The binder covered an exposed strand edge and the neighbouring loops of its target, a lactococcin 972 family bacteriocin from Streptomyces. That surface offered backbone groups free to hydrogen bond, two tryptophans and an arginine. All structures and binding effects described here were computed; none was measured in a laboratory.

Target sequence: MALGKLVKKTCSVTAPVAAAAMLVVGLSTNAQAATGTLTWQGDYGTQWTWRNPPSGTCSNFGGNTVAFKPHNNTGETLTVYTEFGCSGSRTVIGPGFATYNWTAYYSFRY

Starting sequence of the 73-residue minibinder: EIEYEYELIDSYEEDGYRVERYNERPVGETEPPLFVVIRDLKADSYQSATIPNSAPSPVPFPMGGKTFSITRN

Modelled complex:
Amino acid sequence: MALGKLVKKTCSVTAPVAAAAMLVVGLSTNAQAATGTLTWQGDYGTQWTWRNPPSGTCSNFGGNTVAFKPHNNTGETLTVYTEFGCSGSRTVIGPGFATYNWTAYYSFRY
Amino acid sequence: EIEYEYELIDSYEEDGYRVERYNERPVGETEPPLFVVIRDLKADSYQSATIPNSAPSPVPFPMGGKTFSITRN
């Protein structure tokens, strides 16, 4: 017989990421990172999070493929691009905002 | 609200980063989704992803000017 368990998903400290990383309180540098999280839906049903993503430089989204519906949950303005290396068309996403269409983005800059 | 259980598969360090791989649902499933975390050991930063079984392997994680190639194995 399979054991069934109640499984819940939260955006909080219940994930092993949050539990393991809580010791870094007060050591964060914000000179070259946006404070908060950037999340997006990748290809093939992948779901991505980047905590304190780089600021002031160009970054490719994880998976080195498409990113959909990026959500800028940081205190900084995000620019997303339709090509790798911050090339192609750009879209500006303010703090707390996301895109809701299915435009494919490949890179970002804070 | 749905609770997920995480079972650590392994953890290793590479070039100042710690890579952690987890099964992201009840223990005992034959093909659970993979959950990967890559932590920057020099800063308070990480990148993570939930990777369904239908996703191709390996999965690239660009971080710090390099790309980590994460496999399911």

The binder's fourth strand paired with the target's strand from T46 to R51, while its fifth lay against target W48, W50 and the loop around G63. Each round edited the binder and compared the result with the baseline, the best design up to that point.

The first round tried P60F in the fifth strand, where the proline made a backbone hydrogen bond with target G63 and rested against G63 and N64. Predicted binding was about the same, and the edit was dropped. Phenylalanine kept the hydrogen bond but lost the packing, while binder E24 and T50 gained polar contacts with target K9. Losses and gains may have balanced.

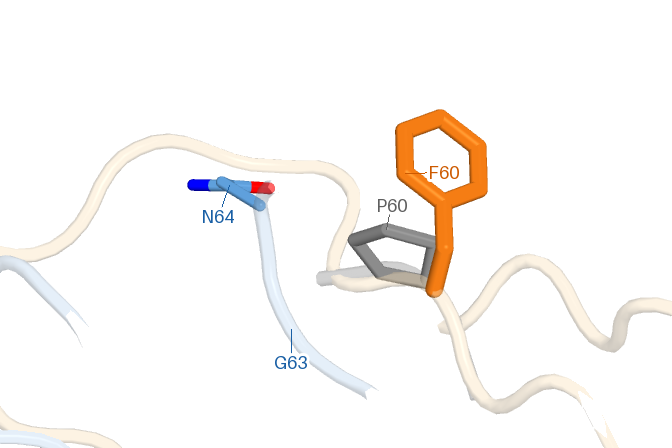
P60F beside target G63 and N64, with the old side chain gray, the new one orange and the target's residues blue. Throughout, dashed lines are the polar contacts of just the one model drawn; the text goes by what most predictions agree on, which may be fewer bonds.

Round two made the edit Q47W in the fourth strand, replacing a glutamine that lay against target W48 and W50. The variant was predicted to bind much more weakly and was discarded. It had no reliable binding pose. Aromatic rings often pack well together, but a third tryptophan probably needed more room than the paired strands allowed.

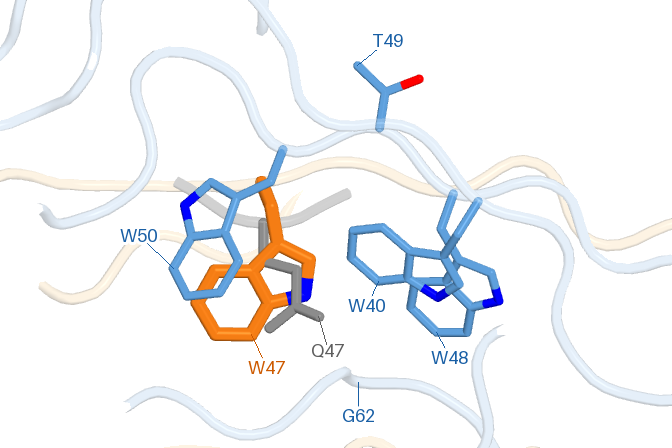
Q47W with target W40, W48, T49, W50 and G62.

E3R, Y4N and Y6S came together in and just before the first strand. E3 formed a salt bridge with target K8, Y4 leaned on target K9, and Y6 had no consistent partner. Predicted binding fell sharply, so the baseline stood. No dependable pose emerged. Placing a positive charge by the lysines and removing two aromatic rings could each have contributed.

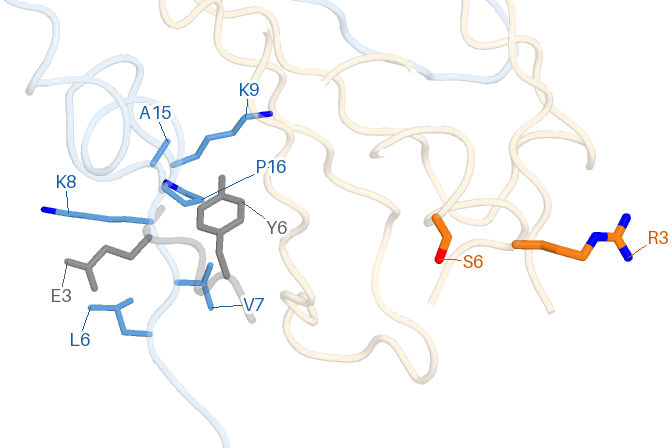
E3R and Y6S overlaid on the earlier pose, near target V7, K8, K9 and P16.

Next was V59S, at a fifth-strand valine that packed against target W48. This design was predicted to bind far more weakly and was set aside. Serine made no lasting contact, and the binder shifted. A small polar group was probably a poor substitute for a branched hydrocarbon covering the tryptophan ring.

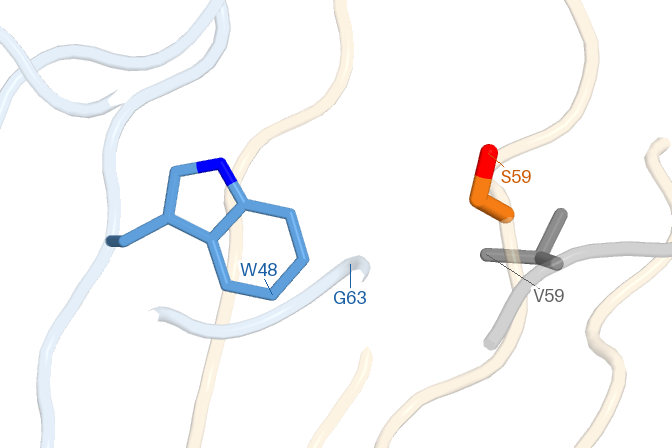
V59S with target W48 and G63.

Round five tested P62H in the same strand, where the proline touched target N60, F61 and G62. The variant was predicted to bind more tightly and became the baseline. Histidine still touched N60 and G62, though no longer F61, so the contacts did not explain the gain. One possibility was that removing proline, which lacks a backbone NH, made the strand better suited to pairing.

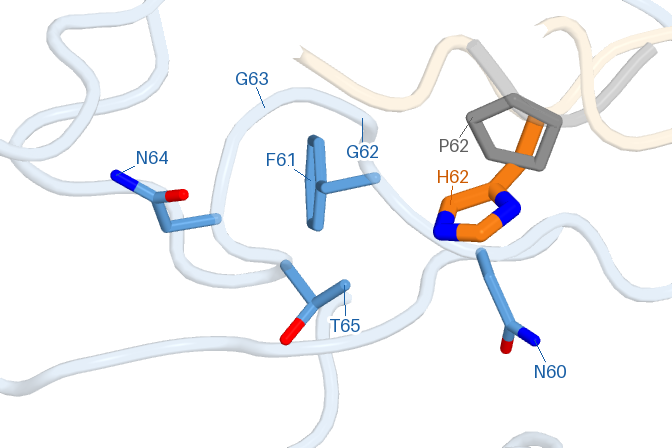
P62H beside the target stretch from N60 to T65.

P33E changed a third-strand proline with no regular target contact. Tighter binding was predicted, and the edit joined P62H in the baseline. Glutamate found no partner either, and binder F35 and V37 lost their packing on target V17. Any benefit was presumably indirect, perhaps through a more regular strand.

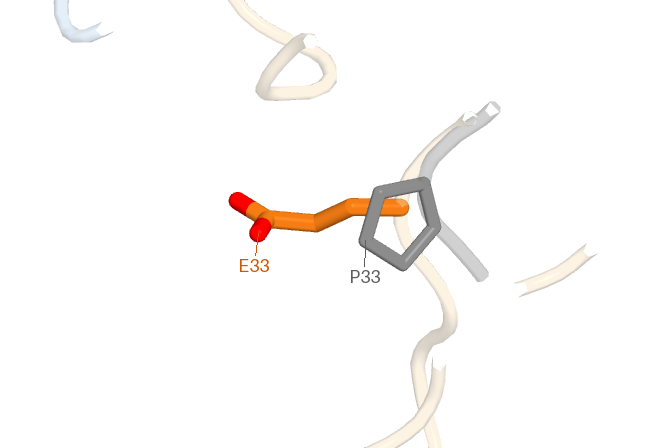
P33E, with no target residue near enough to be drawn.

Three loop edits followed: E1P, K42R and P58K. E1 lay against target K8, the backbone of K42 hydrogen bonded to target S28, and P58 grazed target N64. Predicted binding hardly moved, and none was kept. P1 made no steady contact, while R42 and K58 only brushed target T29 and N64, respectively. New contacts from binder V37 and R39 to target V17 and P16 may have offset the losses.

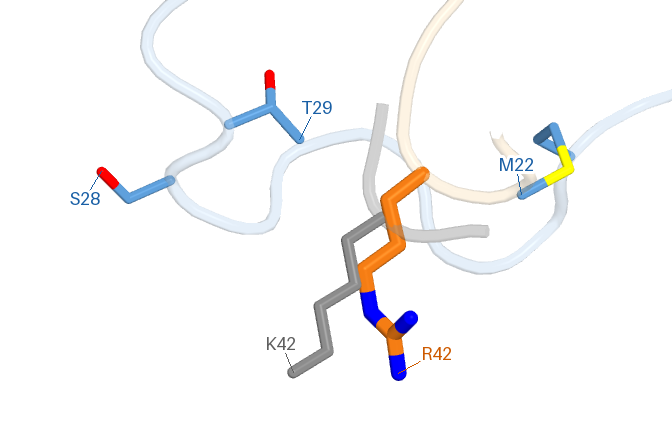
K42R with target M22, S28 and T29.

Round eight combined E5V, R25M and P56V. E5, in the first strand, skimmed target K5 and L6; R25, in the second, had no steady contact; and the loop residue P56 sat against target Y44. The design was predicted to bind much more weakly and went no further. None of the new residues held a target contact. Losing the proline ring against tyrosine was a plausible cause, although the edits were not separated.

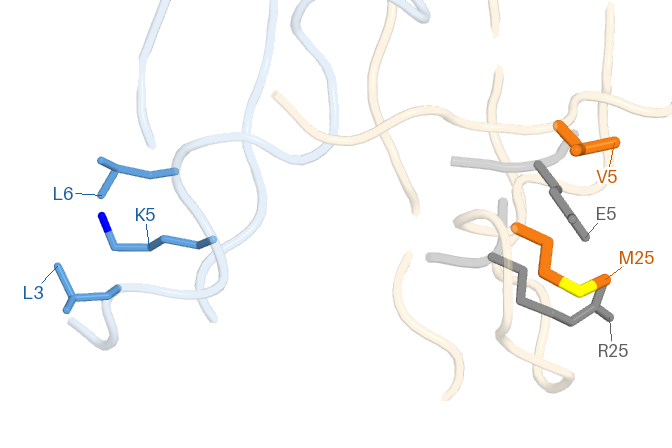
E5V and R25M with target L3, K5 and L6.

E1A, A49L and M63I then replaced residues that rested on target K8, W48 and W50, respectively. A large drop in predicted binding left the baseline in place. A1 only grazed target T10, and I63 lost W50. L49 still touched W48, but the pose moved and binder Q47 and V59 came off that ring. Leucine may have crowded the strand pairing, or isoleucine may have lacked methionine's reach.

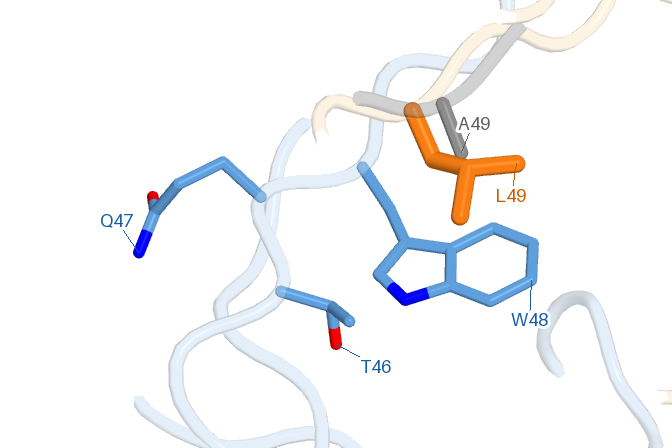
A49L with target T46, Q47 and W48.

In round ten, the edits were A43P, Y46L and A49R. The loop residue A43 lightly touched target M22, S28 and N30. In the fourth strand, Y46 packed on target R51 and paired with its backbone, and A49 faced target W48. The variant was predicted to bind far more weakly and was rejected. No convincing pose was found. A long, charged arginine in alanine's small space was one suspect, though either other edit could have shared responsibility.

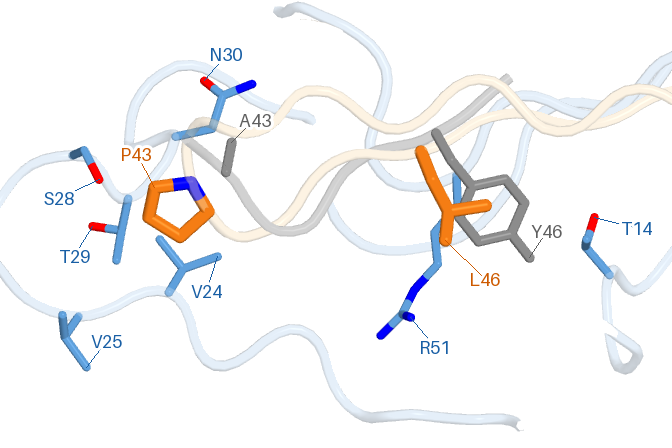
Y46L and A43P overlaid on the earlier pose, near target V24, S28, N30 and R51.

P60F was then tried on the baseline carrying P33E and P62H, in which P60 packed and hydrogen bonded with target G63. The prediction was essentially unchanged, and proline stayed. Phenylalanine preserved both interactions despite a shift in pose, suggesting that the larger ring fitted but added little by itself.

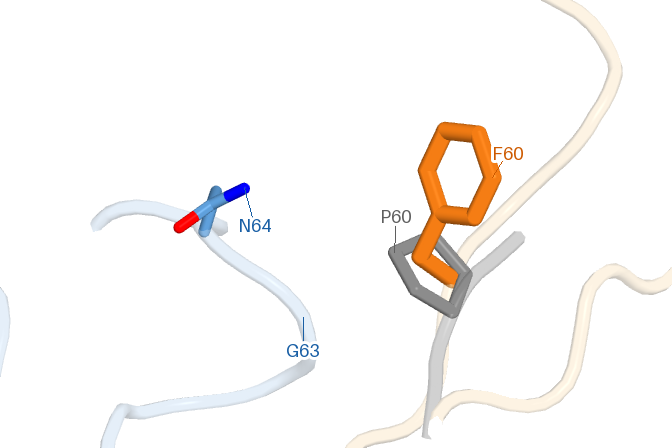
P60F with target G63 and N64.

S69P altered a sixth-strand serine that had no steady contact with the target. It was predicted to bind about as well as the baseline and was not retained. Proline also stayed clear of the target, which probably explained the tolerance, although binder F35 regained contact with target V17.

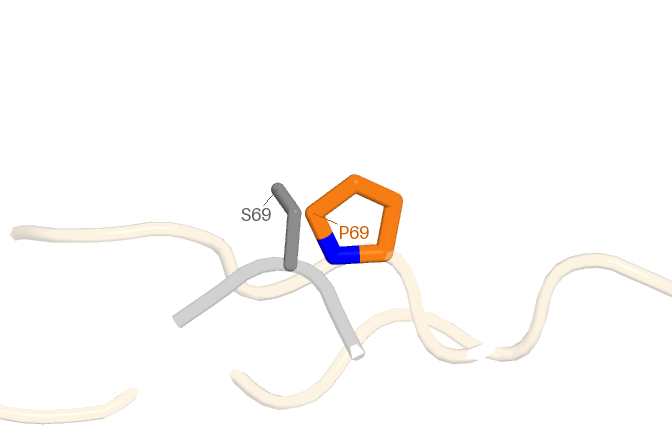
S69P, with no target residue within drawing distance.

Round thirteen introduced Y6L in the first strand, where the tyrosine now lay against target V7 and P16. There was no appreciable change in predicted binding, so tyrosine remained. Leucine kept V7 and lost P16, implying that this ring contact contributed little.

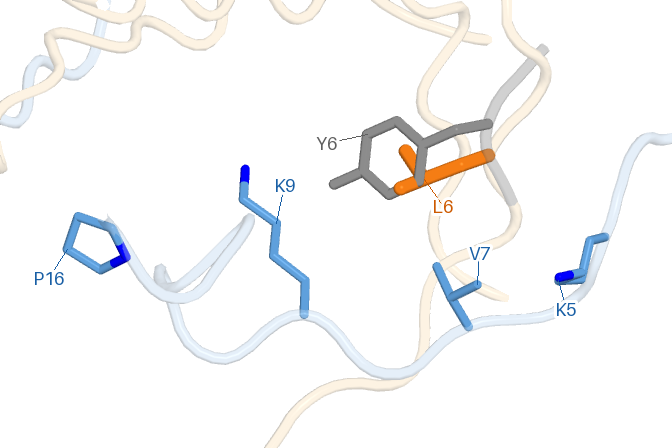
Y6L with target K5, V7, K9 and P16.

Y22V shortened a second-strand residue that only just reached target P16. The variant was predicted to bind much as before and was not adopted. Valine made no steady contact and the pose shifted, but so slight a touch had apparently been dispensable.

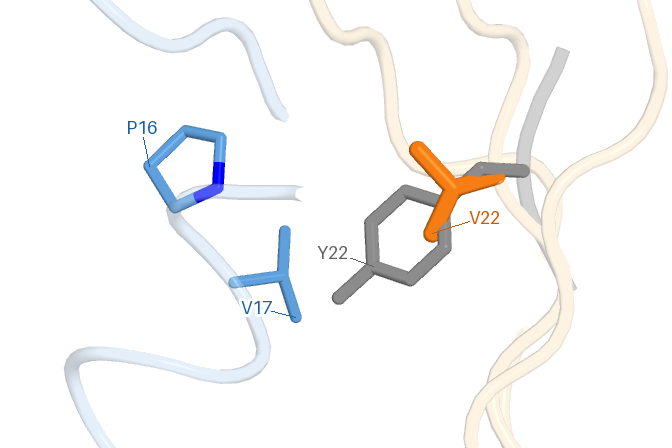
Y22V with target P16 and V17.

With E7I, a first-strand glutamate that brushed target A2 and L3 became hydrophobic. Predicted binding stayed level, as did the baseline. Isoleucine packed against target M1, but chain ends are often mobile, and this one may have offered little anchorage.

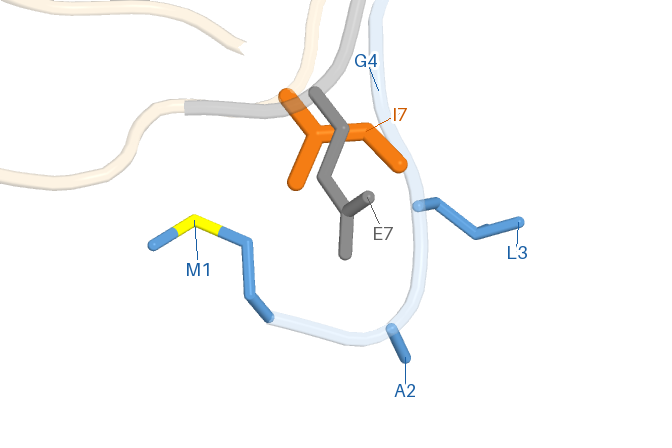
E7I with target M1, A2, L3 and G4.

Round sixteen tested A49V, at the fourth-strand alanine facing target W48. The design was predicted to bind more weakly, and alanine was kept. Valine touched both W48 and T46 of the target, yet binder Q47 lost W48 and binder P60 lost its backbone hydrogen bond with target G63. Two extra methyl groups probably wedged the surfaces apart, a reading consistent with the earlier leucine and arginine variants. A residue could thus gain contacts at its neighbours' expense.

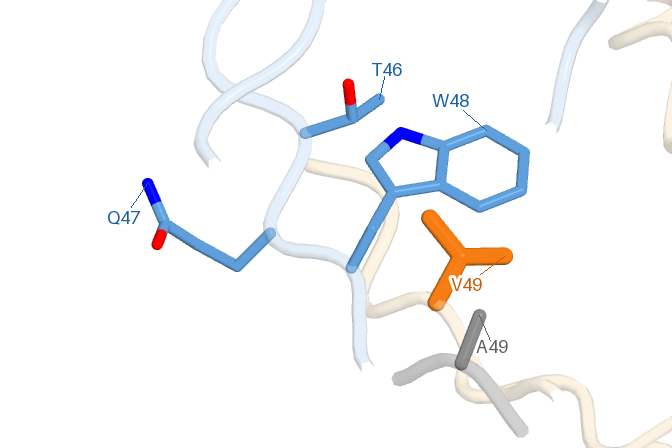
A49V with target T46, Q47 and W48.

V37A trimmed a third-strand valine in light contact with target V17. The variant was predicted to bind about equally well and was not carried forward. Alanine lost the contact, which had presumably been too marginal to matter.

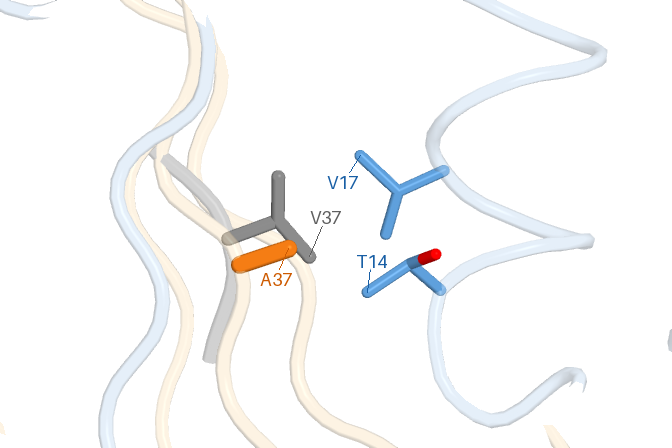
V37A with target T14 and V17.

R39Q, Y46L and P56Y made up round eighteen. R39, in the third strand, rested on target V17; Y46 packed and paired with target R51; and P56 lay on target Y44. Weaker binding was predicted, and the baseline held. Q39 hydrogen bonded to the backbone of target A20. L46 kept its backbone bond with R51 but packed on A20 instead, and Y56 traded Y44 for a backbone bond to target N64. The pose shifted, breaking the pairing of binder T50 with target Q47 and the packing of binder I51 on target T46. The new contacts probably failed to repay this disruption of the central strand.

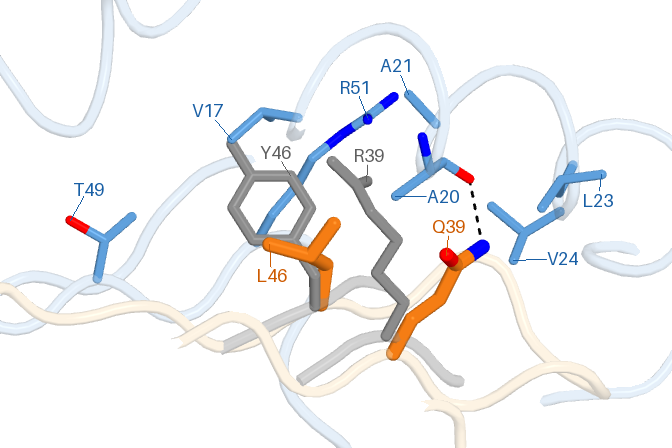
Y46L and R39Q with target V17, A20, V24 and R51.

Round nineteen brought together P60F, M63F and S69P. P60 packed and hydrogen bonded with target G63, M63 lay on target W50, and S69 had no steady partner. The variant was predicted to bind more tightly and became the baseline. F63 packed on W50, the backbone of F60 bonded to target N64, and binder H62 gained a backbone hydrogen bond with target G62; P69 made no steady contact. Binder Q47 lost target W48, and binder S45 lost its bond to target N52. Since P60F and S69P had been neutral alone, an aromatic partner for W50 was an attractive explanation. However, M63F was never tested singly, and the edits may have cooperated.

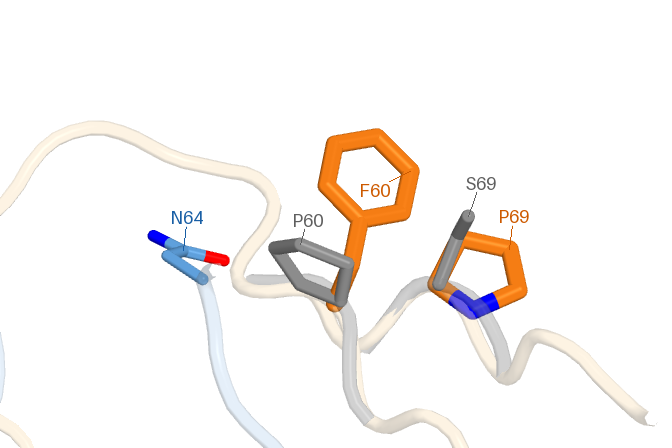
P60F and S69P, with the old binder overlaid on the new pose, and target N64.

That design was the best overall, carrying P33E, P60F, P62H, M63F and S69P. It was predicted to bind far more tightly than the start, with a confidently modelled interface.

Final sequence: EIEYEYELIDSYEEDGYRVERYNERPVGETEPELFVVIRDLKADSYQSATIPNSAPSPVFFHFGGKTFPITRN

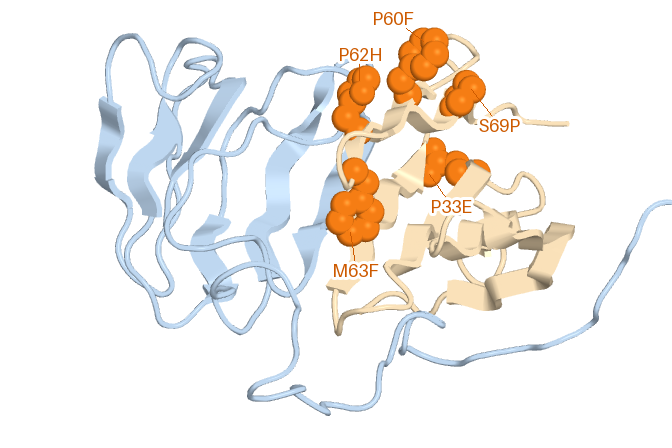
The final complex, with the target pale blue, the binder pale orange and the side chains that differ from the start as orange spheres.

For this target, the predictions favored an intact strand pairing, with binder positions 46, 48 and 50 hydrogen bonded to the backbone of target R51, T49 and Q47. They favored nonpolar cover for target W48, supplied by a small alanine at binder position 49, valine at 59 and phenylalanine at 61. Target W50 was covered by binder Q47 and, in the best design, F63. Histidine was preferred to proline at binder position 62, beside the target's glycine loop, and glutamate to proline at 33, away from the interface. The best design also kept binder D44 and Y46 against target R51 and binder P56 against target Y44, though none was tested alone.

The predictions argued against enlarging binder position 49, placing tryptophan at 47 or putting a small polar residue at 59. Single edits at peripheral positions 6, 7, 22 and 37 made little predicted difference, so the priority they suggested was a close fit around the two tryptophans that left the backbone pairing undisturbed.